# Substitutions in a nanobody against a YcfA family protein

The target is a YcfA family protein from the Patescibacteria group.

Target sequence: MPSREIKPRTLLKALLKAGFEIKRQRGSSHVFLERIRNSETRRTSISLHTRPLPFGTLRAILKQTGISEDELEDLL

Starting nanobody, numbered sequentially along its chain: QLQLVESGGGLVQAGGSLRLSCTASGSTFIWGWFRQGPGKEREFVAYIIWDDPDPYYADSVKGRFTISRDNAKNTLYLQMNSLKSEDTAVYYCAALARYRDSEAVWGKGTRVTVSS

Modelled complex:
Amino acid sequence: MPSREIKPRTLLKALLKAGFEIKRQRGSSHVFLERIRNSETRRTSISLHTRPLPFGTLRAILKQTGISEDELEDLL
Amino acid sequence: QLQLVESGGGLVQAGGSLRLSCTASGSTFIWGWFRQGPGKEREFVAYIIWDDPDPYYADSVKGRFTISRDNAKNTLYLQMNSLKSEDTAVYYCAALARYRDSEAVWGKGTRVTVSS
């Protein structure tokens, strides 16, 4: 099974496609995203460096956003 | 602080073209376009990041829309070609300021209506 490497800027695009919006930034590259649907609020943040996300960081973001791995594949 | 002013919306027939403009009062980090169609949630259209040569597009507009910037005019453009009725929406320019902790800034929007 190949490991999927995903860059932060690619993940940002996927989150925007999933209905997340960028709310603010901190520092030079850290963006905070939020989605509110049917009284459910989901929040995450992404550091927009150029290297692929560590797998653990990607998993944490998927958990925070409620996006499954199958959903992520469709958003890519 | 950062201000964004959109222009260029209007009525156009399907298959036609329009160019939207967004002028910023300061330096931008992430700069892009979103749209909200009738009865729909606001959706991402396209954006650029100041240090990334490649723009990012929603699948629904890829190949038809082109985002670009003119640094001398501090202006972001969205060239919209091969317009379809489903492109009818209020188009919003949005940005994060480049050098400061900041909230995202949104323009007031410009309406695009594509008639069949």

All structures and binding outcomes here are computed predictions, not measurements.

## Y to W at position 47, D to N at 101, E to Q at 103

Binder Y47 rests on target helix residues L12 and L16. Binder D101 contacts target R26 and G27, while binder E103 grazes target K23 and R24. Does this variant gain or lose affinity?

Prediction: It loses a great deal, so the starting design stays. W47 lacks the contact with target L12, and binder D52 loses its salt bridge to target R9, although Q103 now meets target R24. No single substitution can be blamed.

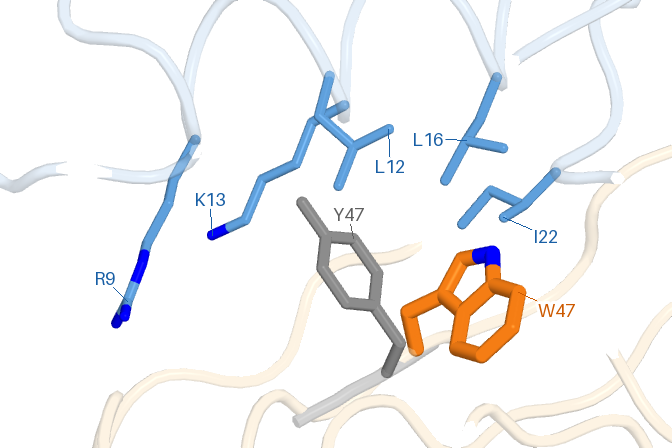
Y to W at position 47 (old side chain gray, new orange), with target R9, L12, K13, L16 and I22 in blue. Each close-up shows one of several predicted models, with close polar atoms joined by dashes; the text follows the consensus of the predictions, so the two can differ.

## R to L at position 98

Binder R98, in CDR3, only brushes target Q25. Is the leucine variant worse at binding?

Prediction: Yes, it is worse, and it is dropped. L98 makes no lasting target contact, and so small an interface change hardly explains the loss.

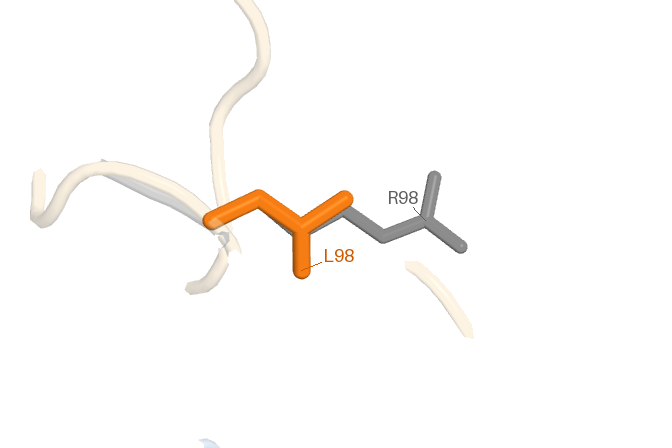
R to L at position 98, with no target residue nearby.

## Y to R at position 47

Binder Y47 lies against target L12 and L16. Would arginine make binding weaker or stronger?

Prediction: Much weaker, most likely. No reliable binding arrangement emerges, perhaps because a charged group suits these leucines poorly. Y47 stays.

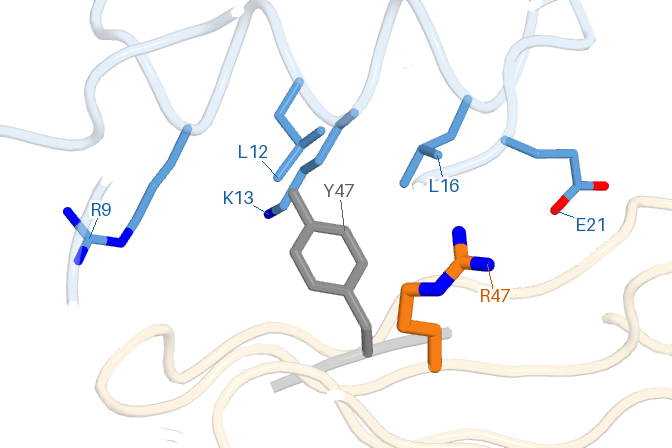
Y to R at position 47, with target R9, L12, K13, L16 and E21.

## R to S at position 98

Binder R98 scarcely reaches target Q25. How does the serine variant compare with the best design so far?

Prediction: It falls short. S98 holds no stable contact, and the nanobody sits differently. Since leucine also loses ground, the retained arginine may help shape the loop.

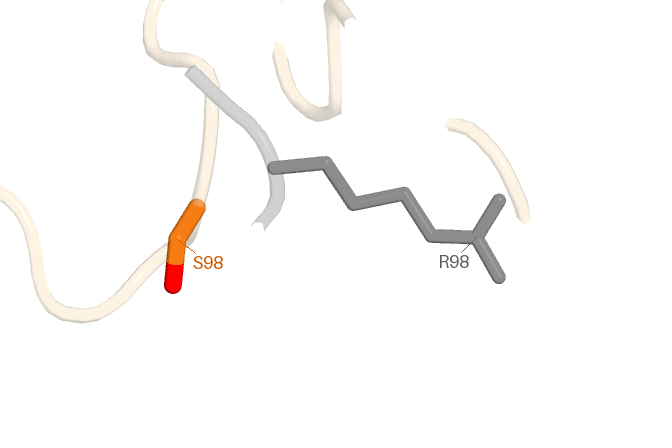
R to S at position 98, with the old binder overlaid on the new pose.

## A to S at position 97

The backbone of binder A97 hydrogen-bonds to target Q25. Does the serine variant gain or lose affinity?

Prediction: Neither; affinity is roughly conserved, and A97 stays. Binder positions 97 and 100 both lose their hydrogen bonds to target Q25, suggesting that these bonds are dispensable.

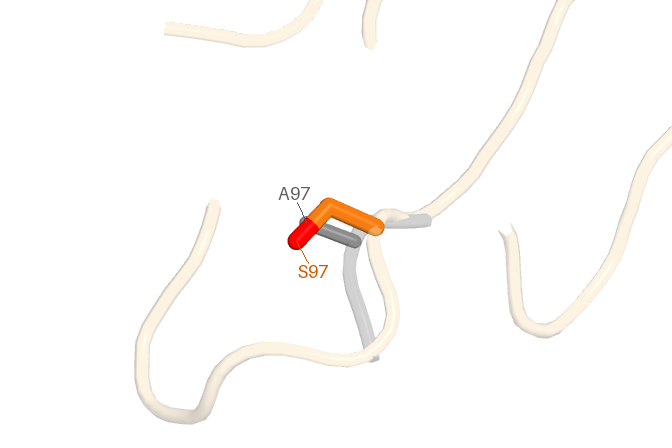
A to S at position 97, with no target residue drawn.

## F to Y at position 29

Binder F29, in CDR1, nestles against target loop residues S28, S29 and L48. Is the tyrosine variant worse at binding?

Prediction: No, it is better, and becomes the best design so far. Y29 keeps the same partners, while binder Y47 leaves target L12. The hydroxyl may suit the polar serines, though no new hydrogen bond appears.

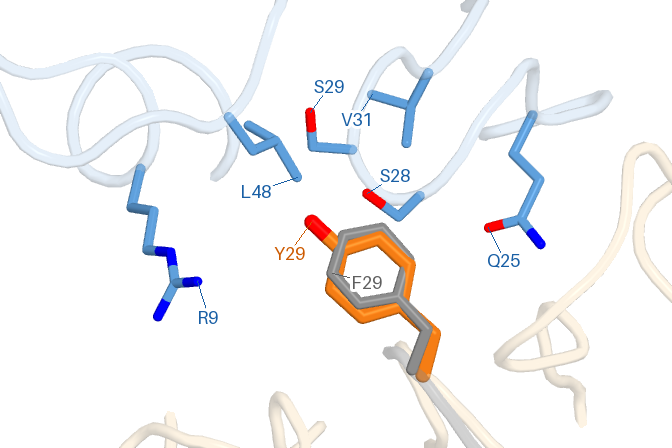
F to Y at position 29, with target residues including S28, S29 and L48.

## R to K at position 98, D to N at 101, S to E at 102

Binder R98 grazes target Q25, binder D101 contacts target R26 and G27, and binder S102 pairs backbones with target Q25. Would this variant bind more weakly or more strongly?

Prediction: Far more weakly, most likely, so it is discarded. K98 and E102 preserve the earlier contacts, but N101 loses target R26. Removing the charge beside that arginine may matter, though this variant cannot isolate it.

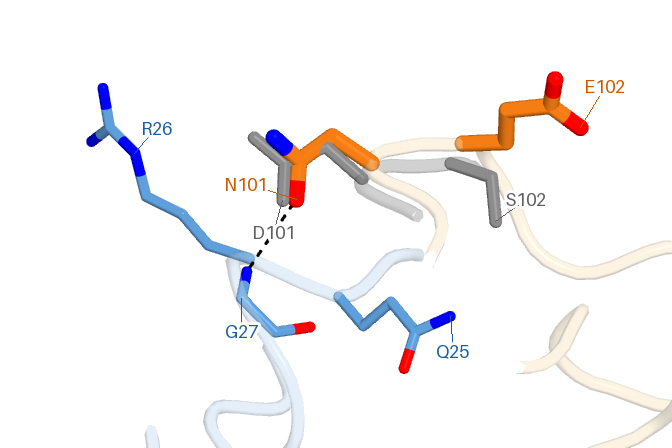
D to N at position 101 and S to E at 102, with target Q25, R26 and G27.

## W to D at position 50

Binder W50, in CDR2, has no persistent target contact. How does the aspartate variant compare in affinity?

Prediction: It falls short, so W50 stays. D50 also finds no partner, and binder A97 loses its bond to target Q25. Tryptophan may support the binding loops indirectly.

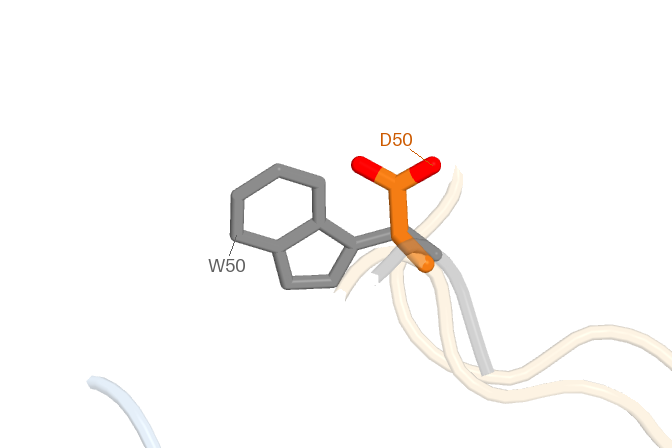
W to D at position 50, with no target residue nearby.

## S to P at position 102

Binder S102 shares a backbone hydrogen bond with Q25 on a target strand. Does the proline variant gain or lose affinity?

Prediction: It loses heavily and is dropped. No convincing complex is found. Proline lacks an amide hydrogen and restricts the backbone, so it probably disrupts the pairing.

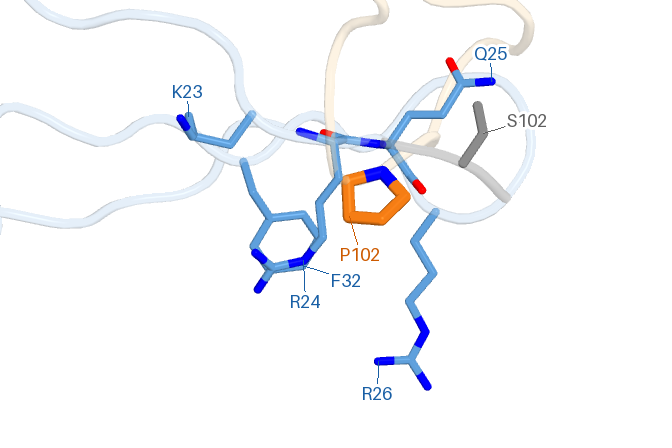
S to P at position 102, overlaid on the earlier pose, with target K23 through R26 and F32.

## D to K at position 52, S to D at 102, A to I at 104

Binder D52 forms a salt bridge with target R9, while binder S102 and A104 pair backbones with target Q25 and K23. Is this variant worse at binding?

Prediction: Yes, far worse, and it is set aside. Its placement is uncertain. Repulsion from target R9 or crowding along the strand could contribute, but their effects cannot be separated.

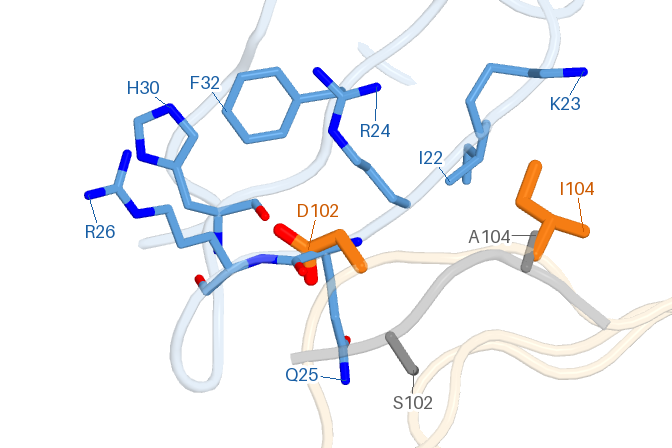
A to I at position 104 and S to D at 102, overlaid on the earlier pose, with target residues including I22 through R26.

## D to L at position 101

Binder D101 lies against target R26 and hydrogen-bonds to the backbone of target G27. Would leucine make binding weaker or stronger?

Prediction: Much weaker, most likely, with no dependable pose. Leucine's side chain offers neither charge nor hydrogen bonding, a plausible reason. D101 stays.

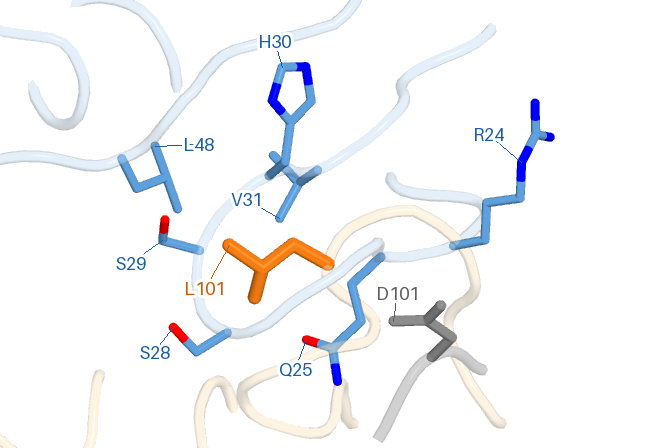
D to L at position 101, overlaid on the earlier pose, with target residues including R24, Q25 and S28.

## Y to D at position 29

Binder Y29 covers target S28, S29 and L48. How does the aspartate variant compare with the best design so far?

Prediction: It falls far short, so Y29 stays. D29 trades those contacts for a hydrogen bond to target Q25, which apparently cannot replace the ring's broad surface.

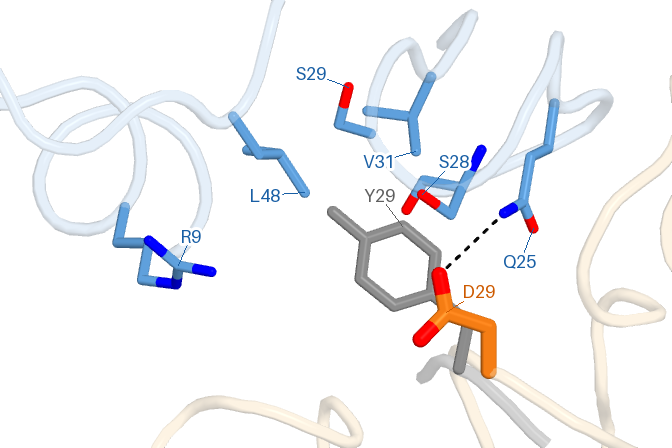
Y to D at position 29, with target residues including Q25, S28, S29 and L48.

## D to N at position 54

Binder D54, in CDR2, has no regular target partner. Does the asparagine variant gain or lose affinity?

Prediction: It gains affinity and is carried forward. The substitution removes a negative charge, but N54 has no partner either, so contacts leave the gain unexplained.

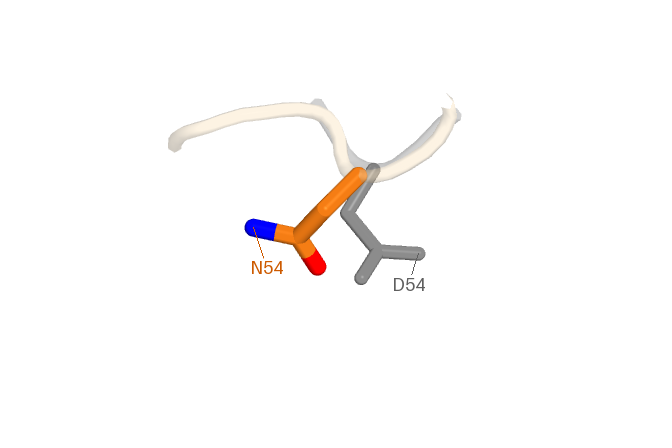
D to N at position 54, with no target residue nearby.

## I to F at position 49

Binder I49 leans on target R9. Is the phenylalanine variant worse at binding?

Prediction: Yes, it is worse, so I49 stays. F49 reaches target L48 as well as R9, but binder Y29, E41 and Y57 lose contacts with target S28, R37 and K13, respectively. The larger ring may shift the fit.

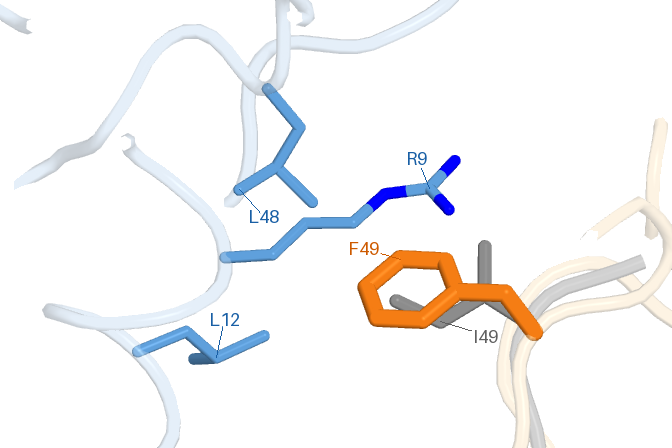
I to F at position 49, with target R9, L12 and L48.

## D to I at position 101

Binder D101 engages target R26 and the backbone of target G27. Would isoleucine make binding weaker or stronger?

Prediction: Much weaker, most likely, and the variant is dropped. I101 still touches target R26 but loses the hydrogen bond. As with leucine, a hydrocarbon seems a poor stand-in for the carboxylate.

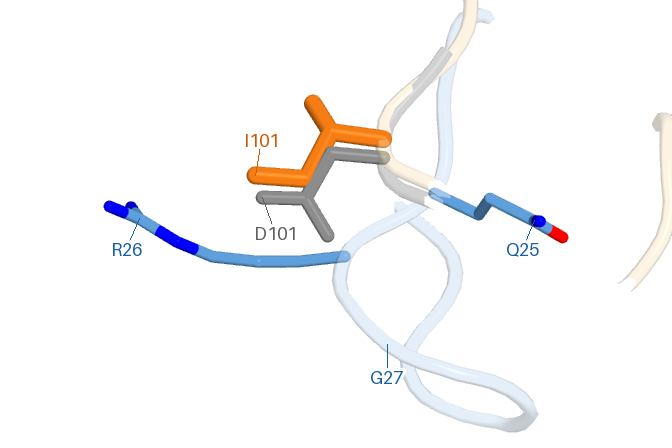
D to I at position 101, with target Q25, R26 and G27.

## Y to V at position 29

In the best design so far, binder Y29 rests on target S28 and S29. How does the valine variant compare?

Prediction: It falls far short, so Y29 stays. V29 merely skims target Q25 and is probably too short to reach the loop as either aromatic residue does.

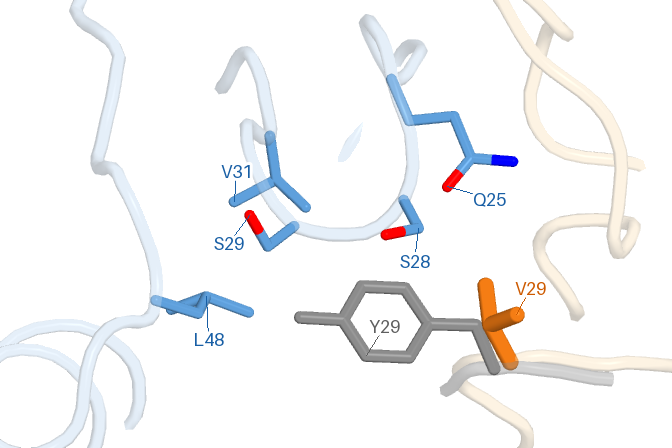
Y to V at position 29, with target Q25, S28, S29, V31 and L48.

## D to G at position 51, P to K at 55, Y to G at 99

Binder D51 forms a salt bridge with target R9, while binder P55 and Y99 make no sustained target contact. Does this variant gain or lose affinity?

Prediction: It gains affinity, and all three substitutions are kept. G51 gives up the bridge, binder D52 settles against target R9, and G99 brushes target Q25. Glycines may let the loops relax, but no substitution can be credited alone.

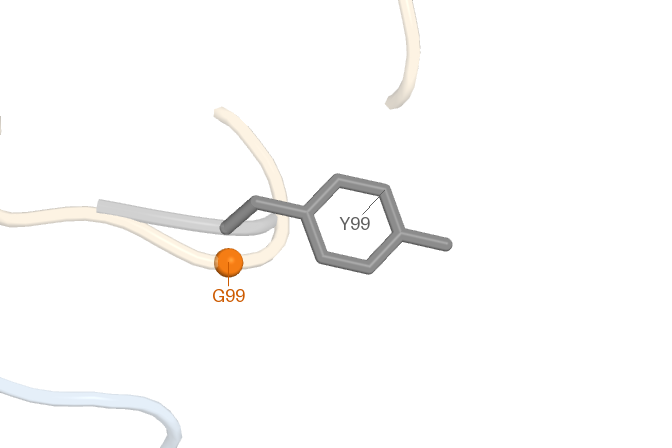
Y to G at position 99, with no target residue drawn.

## What does this target want from a binder?

The best design overall carries Y29, G51, N54, K55 and G99. It is predicted to bind far better than the starting nanobody, with a confidently modelled interface.

Final sequence: QLQLVESGGGLVQAGGSLRLSCTASGSTYIWGWFRQGPGKEREFVAYIIWGDPNKYYADSVKGRFTISRDNAKNTLYLQMNSLKSEDTAVYYCAALARGRDSEAVWGKGTRVTVSS

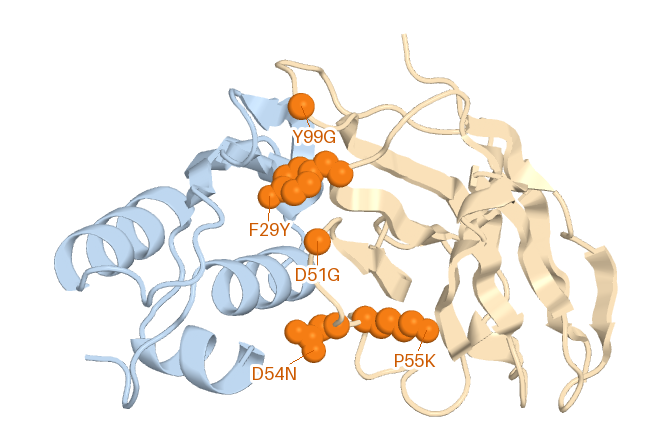
The final complex, with the target pale blue, the binder pale orange and the substituted side chains as orange spheres.

The predictions favor a CDR3 that runs along the target's strand. Binder S102 and A104 pair backbones with target Q25 and K23, and binder L96 lies across target I22, R24 and Q25. Aspartate is preferred at binder position 101, where it meets target R26 and G27.

They also favor an aromatic ring at binder position 29, preferably tyrosine, against target S29 and L48. On the target's helix, the modelled interface uses the binder's aromatic F44 and Y47 around target L16, and its I49 against target R9. Acidic binder residues E41, D52 and D59 pair with target R37, R9 and K17, and binder R42 with target E21, though no variant tests these bridges individually.

The predictions argue against proline at binder position 102, aliphatic side chains at 101, small ones at 29, arginine at 47 and a bulkier ring at 49. They also favor keeping binder W50 and R98, even though these residues have little direct contact with the target.